# Side-chain replacements in a nanobody designed against a GntR-type protein

The target is a bacterial HTH gntR-type domain-containing protein.

Target sequence: MSGNRKAPIYVQLAETIKGRILRNEYRTGELISSAKDIEKEFEVSAITVRKATNILVQEGYLSSKQGIGTRVTRRPDDLAELKLSGNFWDWVDSALTRHLKPETHILEIVTVPCPKRIGELLKIKDDELIWRMKRVRKINGQPASFIVNHASLNLMAGVSEKHFSKQSFLNVFRDHCGVKLSGVEQSVWATVADIDISKKLEVDFGDPVFLVENTYLDSSQNPVEVSCFYFRGDKYVYKTKISF

Starting nanobody, numbered sequentially along the chain: DVQLVESGGGLVQPGGSLRLSCAASGRTEDILAMGWFRQAPGKAREFVVAILPSTSSGDAVSLEGRFTISRDNAKNTVYLQINSLRPEDTAVYYCASWDKRSSGGRWRRNEPDYWGQGTLVTVSS

Here is the predicted structure of the unmutated complex.
């Protein structure tokens, strides 16, 4: 099964310039590099540069004026910051306190055979059943993240689905599961949307996605819950501050 | 004790749909989870899906995109919706439940505490 076909060069160039815009290498309203500078930097033709910039004009990232140049335009959506600091409580609540009007939609709450990765993280054997919840978080009516939670059945036995409609998962966990959380082990991966993620996030197959995997620890340092967050790469930026 | 009664099985054509029901009675307050198994002719019984009735939303699980589980807690009933039926889905479908007080504090997939009698689903080829 061959997948060796690459996107046309002008599509690759468009994505490169778009990446620079998203990383703030150009500010809104700023001129990007001239067409000739882009031709030289990427060793591409003038036609290729025009095709690439026309894609970004059509997508609302650039505007061109003859004799002036090509400017970064204001994007329709703001990027939301993920504050994945050592204070793990803050980053969960920050999305709820922003005036971005987040909504959480529960897709499922089920009992499943424990997945291998989750079992390694929670120290649960493959032959056991585990609690799983799937949710989509929307910002201004659009899906922004897809969330998968796993926990032991015993821990979740006293929890009702109604608890999740009004509270963050961490608040439900603290207030209704009787567990004192003391830490999180966090892994962050860059990945792309597969078929399931693309449907949940309403993005194209292969679009950029952050995977954040949090293993929450109780006061005795035992793992109690694994949260997997799939964030749209075009709506979020990971931000942290490390002091010395 | 808990009693489980399945219904809704029958003969369907490939591509069709069925909705199976499992009604629980008896000490239903002791139920932690309810779910479905199936046993094809000559095969071992296999786990299909389960839920925690007390914590589950009304939304269904799409297993492989064809199986959806839901519940009606007022009736102590769990449903299995099977769409796009294939001949290999032919099996006896069993409801099963796991008690909150299962021994050892473990809920092993293949060791439910109670079983229903099963309902036959036949998909003609």
């Amino acid at each position: 099964m061959s997948g060796n076909r690459k996107a046309p060069i002008y599509v690759q160039l468009a994505e490169t310039i778009k990446g620079r815009i998203l990383r703030n290498e150009y500010r809104t309203g700023e001129l990007i590099s001239s067409a000739k500078d882009i031709e030289k930097e990427f060793e591409v033709s003038a036609i290729t540069v025009r095709k690439a910039t026309n894609i970004l004009v059509q997508e609302g990232y650039l505007s061109s004026k003859q004799g002036i140049g090509t400017r970064v335009t204001r994007r329709p959506d703001d990027l939301a910051e993920l504050k994945l600091s050592g204070n793990f409580w803050d980053w969960v609540d920050s999305a709820l306190t922003r005036h971005l009007k987040p909504e959480t939609h529960i897709l499922e709450i089920v009992t499943v055979p424990c997945p291998k990765r989750i079992g390694e993280l929670l120290k649960i054997k493959d032959d056991e059943l585990i609690w799983r919840m799937k949710r989509v978080r929307k910002i201004n009516g659009q899906p922004a993240s897809f969330i998968v939670n796993h926990a032991s059945l015993n821990l979740m036995a006293g929890v009702s689905e109604k608890h999740f409609s009004k509270q963050s998962f961490l608040n439900v966990f603290r207030d209704h599961c009787g567990v004192k959380l003391s830490g999180v082990e966090q892994s962050v991966w860059a990945t792309v949307a597969d078929i399931d993620i693309s449907k949940k996030l309403e993005v194209d197959f292969g679009d950029p996605v952050f995977l954040v995997e949090n293993t929450y620890l109780d006061s005795s340092q035992n793992p109690v819950e694994v949260s997997c967050f799939y964030f749209r790469g075009d709506k979020y930026v990971y931000k942290t501050k490390i002091s010395f | 004790d808990v009693q489980l009664v399945e219904s809704g099985g029958g003969l369907v054509q490939p591509g069709g749909s069925l909705r199976l029901s499992c009604a629980a009675s008896g000490r239903t307050e002791d139920i932690l989870a309810m779910g479905w198994f199936r046993q094809a002719p000559g095969k071992a019984r296999e786990f299909v899906v389960a839920i925690l009735p007390s914590t589950s939303s009304g939304d269904a699980v799409s297993l492989e995109g064809r199986f959806t589980i839901s519940r009606d807690n007022a009736k102590n009933t769990v449903y299995l919706q099977i769409n796009s039926l294939r001949p290999e889905d032919t099996a006896v479908y069993y409801c099963a439940s796991w008690d909150k007080r299962s021994s050892g504090g473990r809920w092993r997939r293949n060791e439910p505490d109670y079983w229903g009698q099963g309902t036959l689903v036949t998909v003609s080829s």

All structures and outcomes come from computational modelling of the interface, and none has been confirmed by experiment.

## Round 1: I51V

Binder I51, in CDR2, only grazes target T111. Shortening it to valine is predicted to be advantageous, and the variant becomes the current lead. V51 keeps the same marginal contact, so the contacts do not explain the gain.

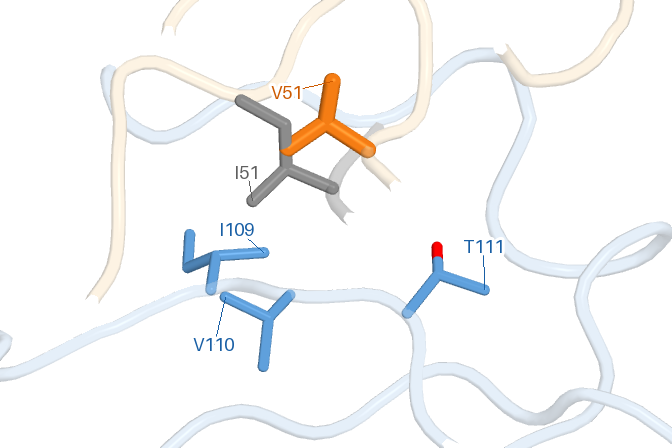
I51V beside target I109, V110 and T111, with the old side chain gray, the new one orange and target residues blue. Each close-up shows one of several predicted models, with close polar atoms joined by dashes; the text counts only contacts that most of the models share.

## Round 2: L32W

In CDR1, binder L32 rests against the target's helical residues L153 and A157. Tryptophan here is predicted to be severely damaging and is not kept. The variant has no reliable placement on the target, possibly because the indole is too large for a space that suits leucine.

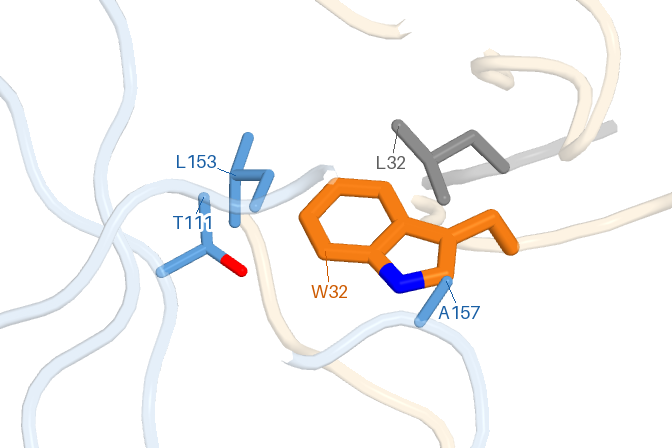
L32W with target T111, L153 and A157.

## Round 3: L52E, T55V and R106Y

In the binder's CDR2, L52 lies against target W131, L153 and M156, and T55 against target I109. CDR3 residue R106 forms salt bridges with target D127 and E128, close to the like charge of target K125. Together the replacements are predicted to be strongly damaging, and the current lead stands. No dependable complex emerges. A carboxylate among hydrophobic residues and the loss of salt bridges are both plausible causes, but this round cannot separate them.

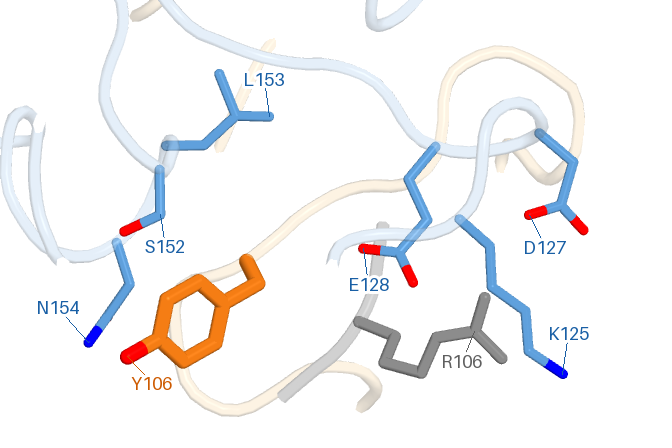
R106Y, laid onto the earlier design's pose, near target K125, D127 and E128.

## Round 4: S54Y

Binder S54, in CDR2, lightly brushes target A157, V159 and S160. The prediction for tyrosine is heavily damaging, so serine stays. The binding mode becomes uncertain, which may mean that this part of the loop lies too near the target to admit an aromatic ring.

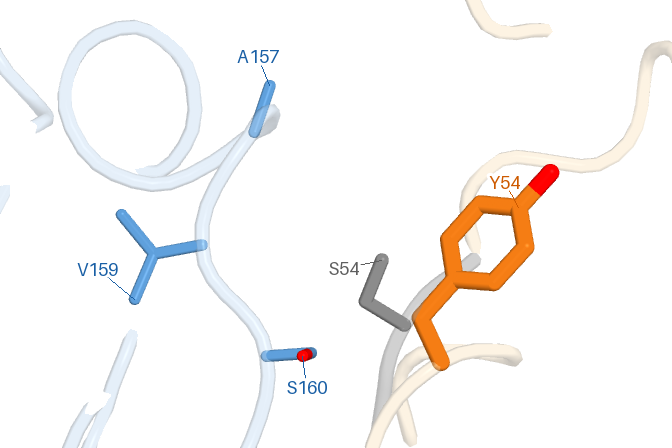
S54Y with target A157, V159 and S160.

## Round 5: L52F

This replacement puts phenylalanine where binder L52 meets target W131, L153 and M156. It is predicted to be severely damaging and is dropped. The nanobody can no longer be placed with confidence. Since both side chains are hydrophobic, the patch probably selects for shape as well, accepting branched leucine more readily than a larger, flat ring.

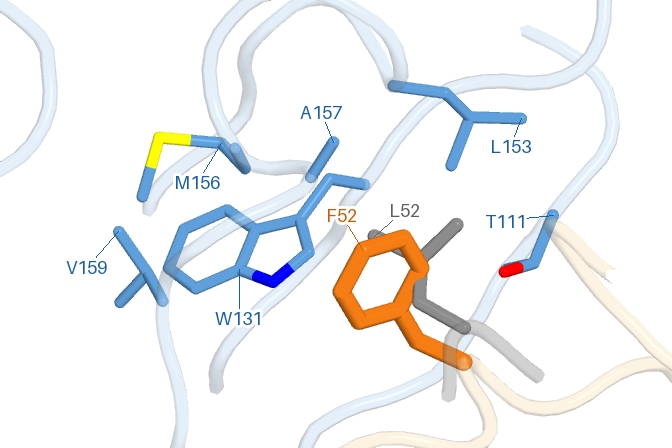
L52F among target T111, W131, L153 and M156.

## Round 6: A50Y, T55W and R109N

Binder A50, in CDR2, sits against target T111 and shares a backbone hydrogen bond with it, while binder T55 contacts target I109. In CDR3, R109 lies along target P113, D127 and L129, its backbone bonded to that of D127. The combination is predicted to be strongly damaging, and none of it is retained. No trustworthy pose is available to inspect. Crowding by the added rings in CDR2 is plausible, although the shorter side chain at binder position 109 may also contribute.

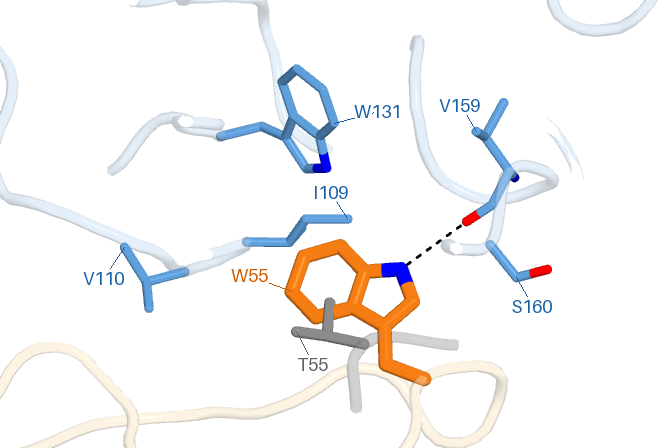
T55W near target I109, V110 and W131.

## Round 7: R106W

Binder R106, which pairs with the acidic target residues D127 and E128, is now replaced alone. Tryptophan is predicted to be highly damaging, leaving the current lead unchanged. The modelled complex is unreliable. A neutral indole cannot form salt bridges, and the result suggests that arginine's fit to the acidic loop outweighs any repulsion from target K125.

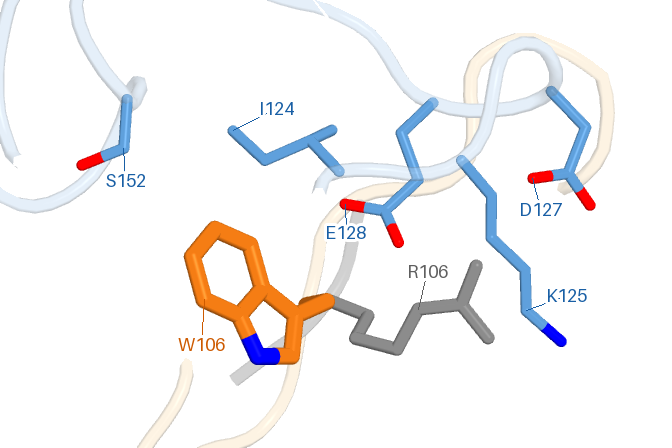
R106W, superimposed on the earlier design's pose, with target K125, D127 and E128.

## Round 8: V51G, S56E and W98Y

In the binder's CDR2, V51 skims target T111 and S56 hydrogen-bonds to target E161. In CDR3, W98 leans on target L129. This set is predicted to be damaging and is not adopted. The nanobody shifts, with G51 still grazing T111 and Y98 still against L129, while E56 loses the bond to E161 and only brushes target K162. Repulsion between the glutamates or a looser backbone at glycine could be responsible, but neither is tested alone.

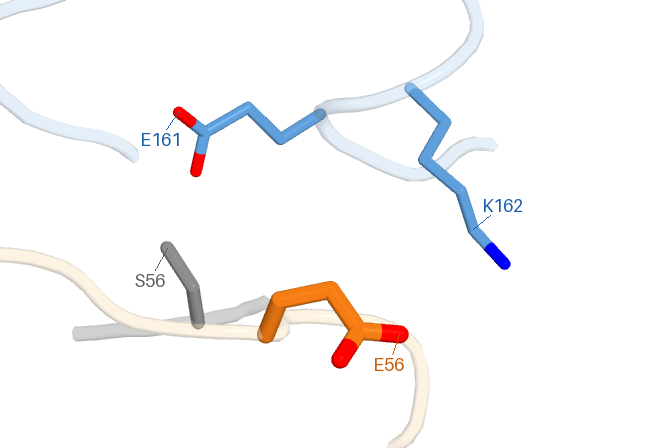
S56E with target E161 and K162.

## Round 9: S57E, G58S and R106K

The binder's CDR2 makes glancing contacts through S57, with target E108 and I109, and through G58, with target E108 and V110. Binder R106 supplies the salt bridges to target D127 and E128. The predicted effect of replacing all three is damaging, so the current lead is kept. The new contacts cannot be assigned reliably. Lysine preserves the positive charge, so the cost may lie in losing arginine's geometry, adding an acid near target E108 or restricting the backbone at binder position 58.

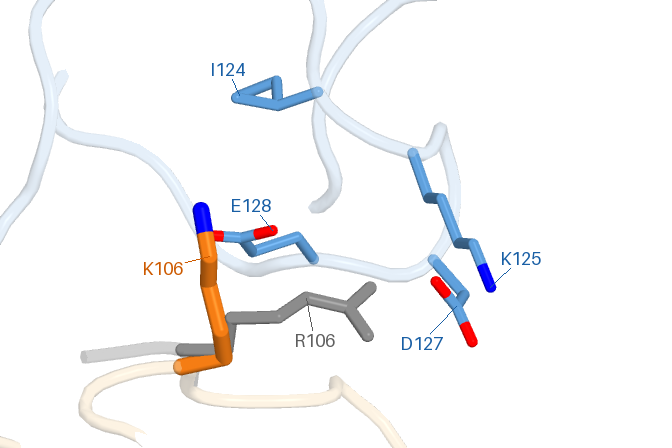
R106K with target I124, K125, D127 and E128.

## Round 10: R109Y

Binder R109 rests on target P113, D127 and L129 and makes a main-chain hydrogen bond with D127. Tyrosine is predicted to be strongly advantageous and joins V51 in the current lead. Y109 preserves all these contacts, and binder framework residue V61 now meets target E108. Arginine has no salt bridge to lose here, and an aromatic ring may cover the nonpolar proline and leucine better than a flexible, charged chain.

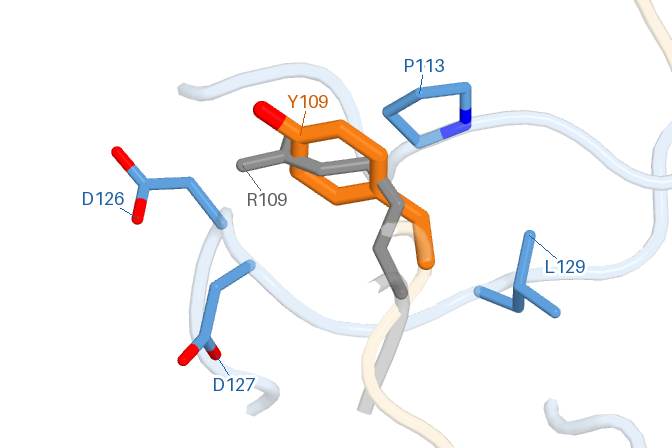
R109Y with target P113, D126, D127 and L129.

## Round 11: P53A, D59G and R108K

Binder P53 and D59, in CDR2, have no persistent target contact, whereas CDR3 residue R108 lies against target D127 and forms a salt bridge with it. The replacements are jointly predicted to be advantageous, and all enter the current lead. A53 remains without a steady partner, G59 grazes target L107 and E108, and K108 stays against D127 without the salt bridge. Binder A50 gains a further hydrogen bond to target T111, and binder L52 gains contact with target T111 and A157. CDR2 may be settling more closely onto the target, though no single replacement can take the credit.

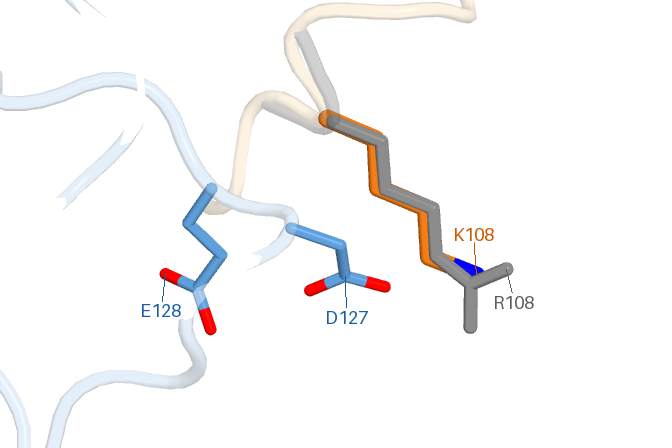
R108K with target D127 and E128.

## Round 12: A50Y

Binder A50 hydrogen-bonds through its backbone to T111, on a target strand. On its own, tyrosine is predicted to be damaging, and alanine is retained. The nanobody adopts a different pose, in which Y50 contacts target L153 and A157 and hydrogen-bonds to their backbones. The ring probably cannot fit while the main chain stays paired with T111.

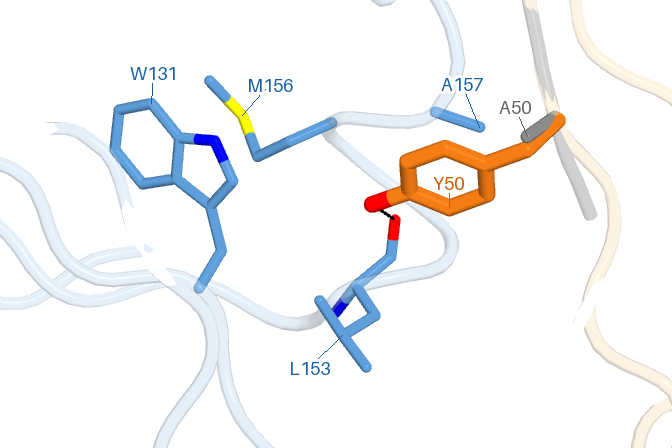
A50Y, with the old binder laid onto the new pose, near target W131, L153, M156 and A157.

## Round 13: L52Y, S57K and R106D

In the current lead, L52 nestles among target T111, W131, M156 and A157, S57 makes a backbone hydrogen bond to target E161, and R106 pairs with target E128. Changing them together is predicted to be severely damaging, and the variant is discarded. It yields no credible docking arrangement. A ring at binder position 52 and an acid facing E128 are both likely liabilities, in line with rounds 5 and 7, but their shares are unknown.

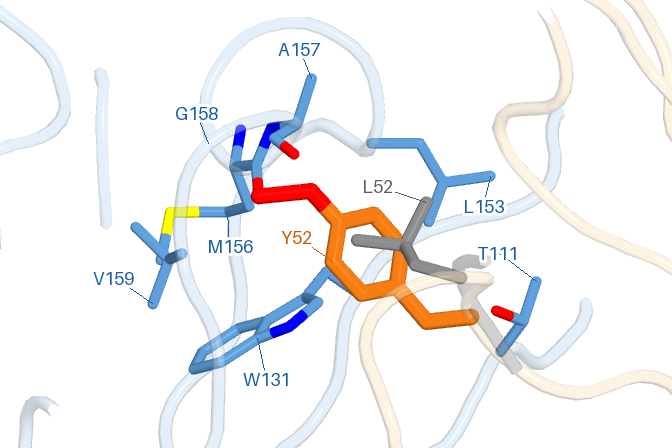
L52Y among target T111, W131, M156 and A157.

## Round 14: G105T

Binder G105, in CDR3, forms a backbone hydrogen bond to target N154. Threonine is predicted to be tolerated, with no clear change, so the current lead keeps glycine. T105 has no lasting target contact, which suggests that this bond contributes little.

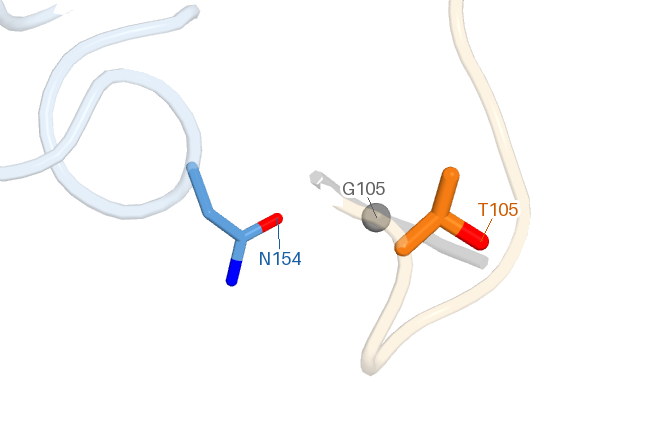
G105T beside target N154.

## Round 15: D99S

Binder D99, also in CDR3, makes no consistent contact with the target. Serine is predicted to be tolerated, leaving the design about level, and is not carried forward. S99 likewise lacks a partner. Elsewhere, target I109 loses its packing with binder T55 and its backbone bond with binder G58, so these interactions may be dispensable.

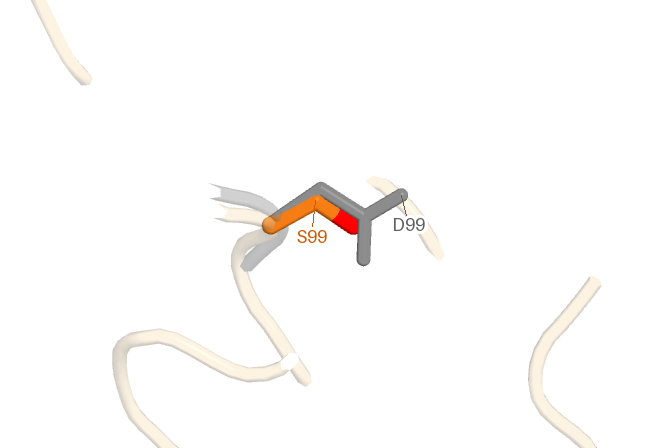
D99S, with no target residue near enough to be drawn.

## Final design and target preferences

The best design is the lead from round 11, carrying I51V, P53A, D59G, R108K and R109Y. Together these are predicted to be strongly advantageous over the start, and the interface is modelled with confidence.

Final sequence: DVQLVESGGGLVQPGGSLRLSCAASGRTEDILAMGWFRQAPGKAREFVVAVLASTSSGGAVSLEGRFTISRDNAKNTVYLQINSLRPEDTAVYYCASWDKRSSGGRWKYNEPDYWGQGTLVTVSS

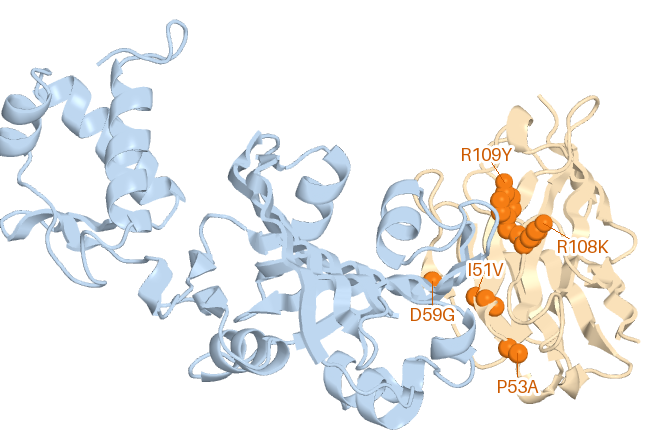
The whole final complex, with the target pale blue, the binder pale orange and side chains that differ from the start as orange spheres.

The predictions favor a binder that combines backbone pairing with closely fitted nonpolar side chains. A small alanine at binder position 50 suits pairing with target T111, and valine is preferred to isoleucine at position 51. Leucines at binder positions 32 and 52 suit the hydrophobic surface around target W131, L153 and M156. Serines at binder positions 54 and 56 provide compact hydrogen-bonding groups for the backbone of target A157 and V159 and for target E161.

In CDR3, the predictions favor arginine at position 106, facing target E128, and tyrosine at position 109, over target P113 and L129. Binder position 108 can do without its salt bridge, at least alongside the other round 11 replacements. Binder F47, W98 and W107 also gather around target L129, although none is varied alone.

The changes to avoid, by these predictions, are aromatic rings at binder positions 32, 50, 52 and 54 and the loss of R106. Acidic residues at binder positions 52, 56 and 57 are also suspect, though that evidence comes only from combined replacements.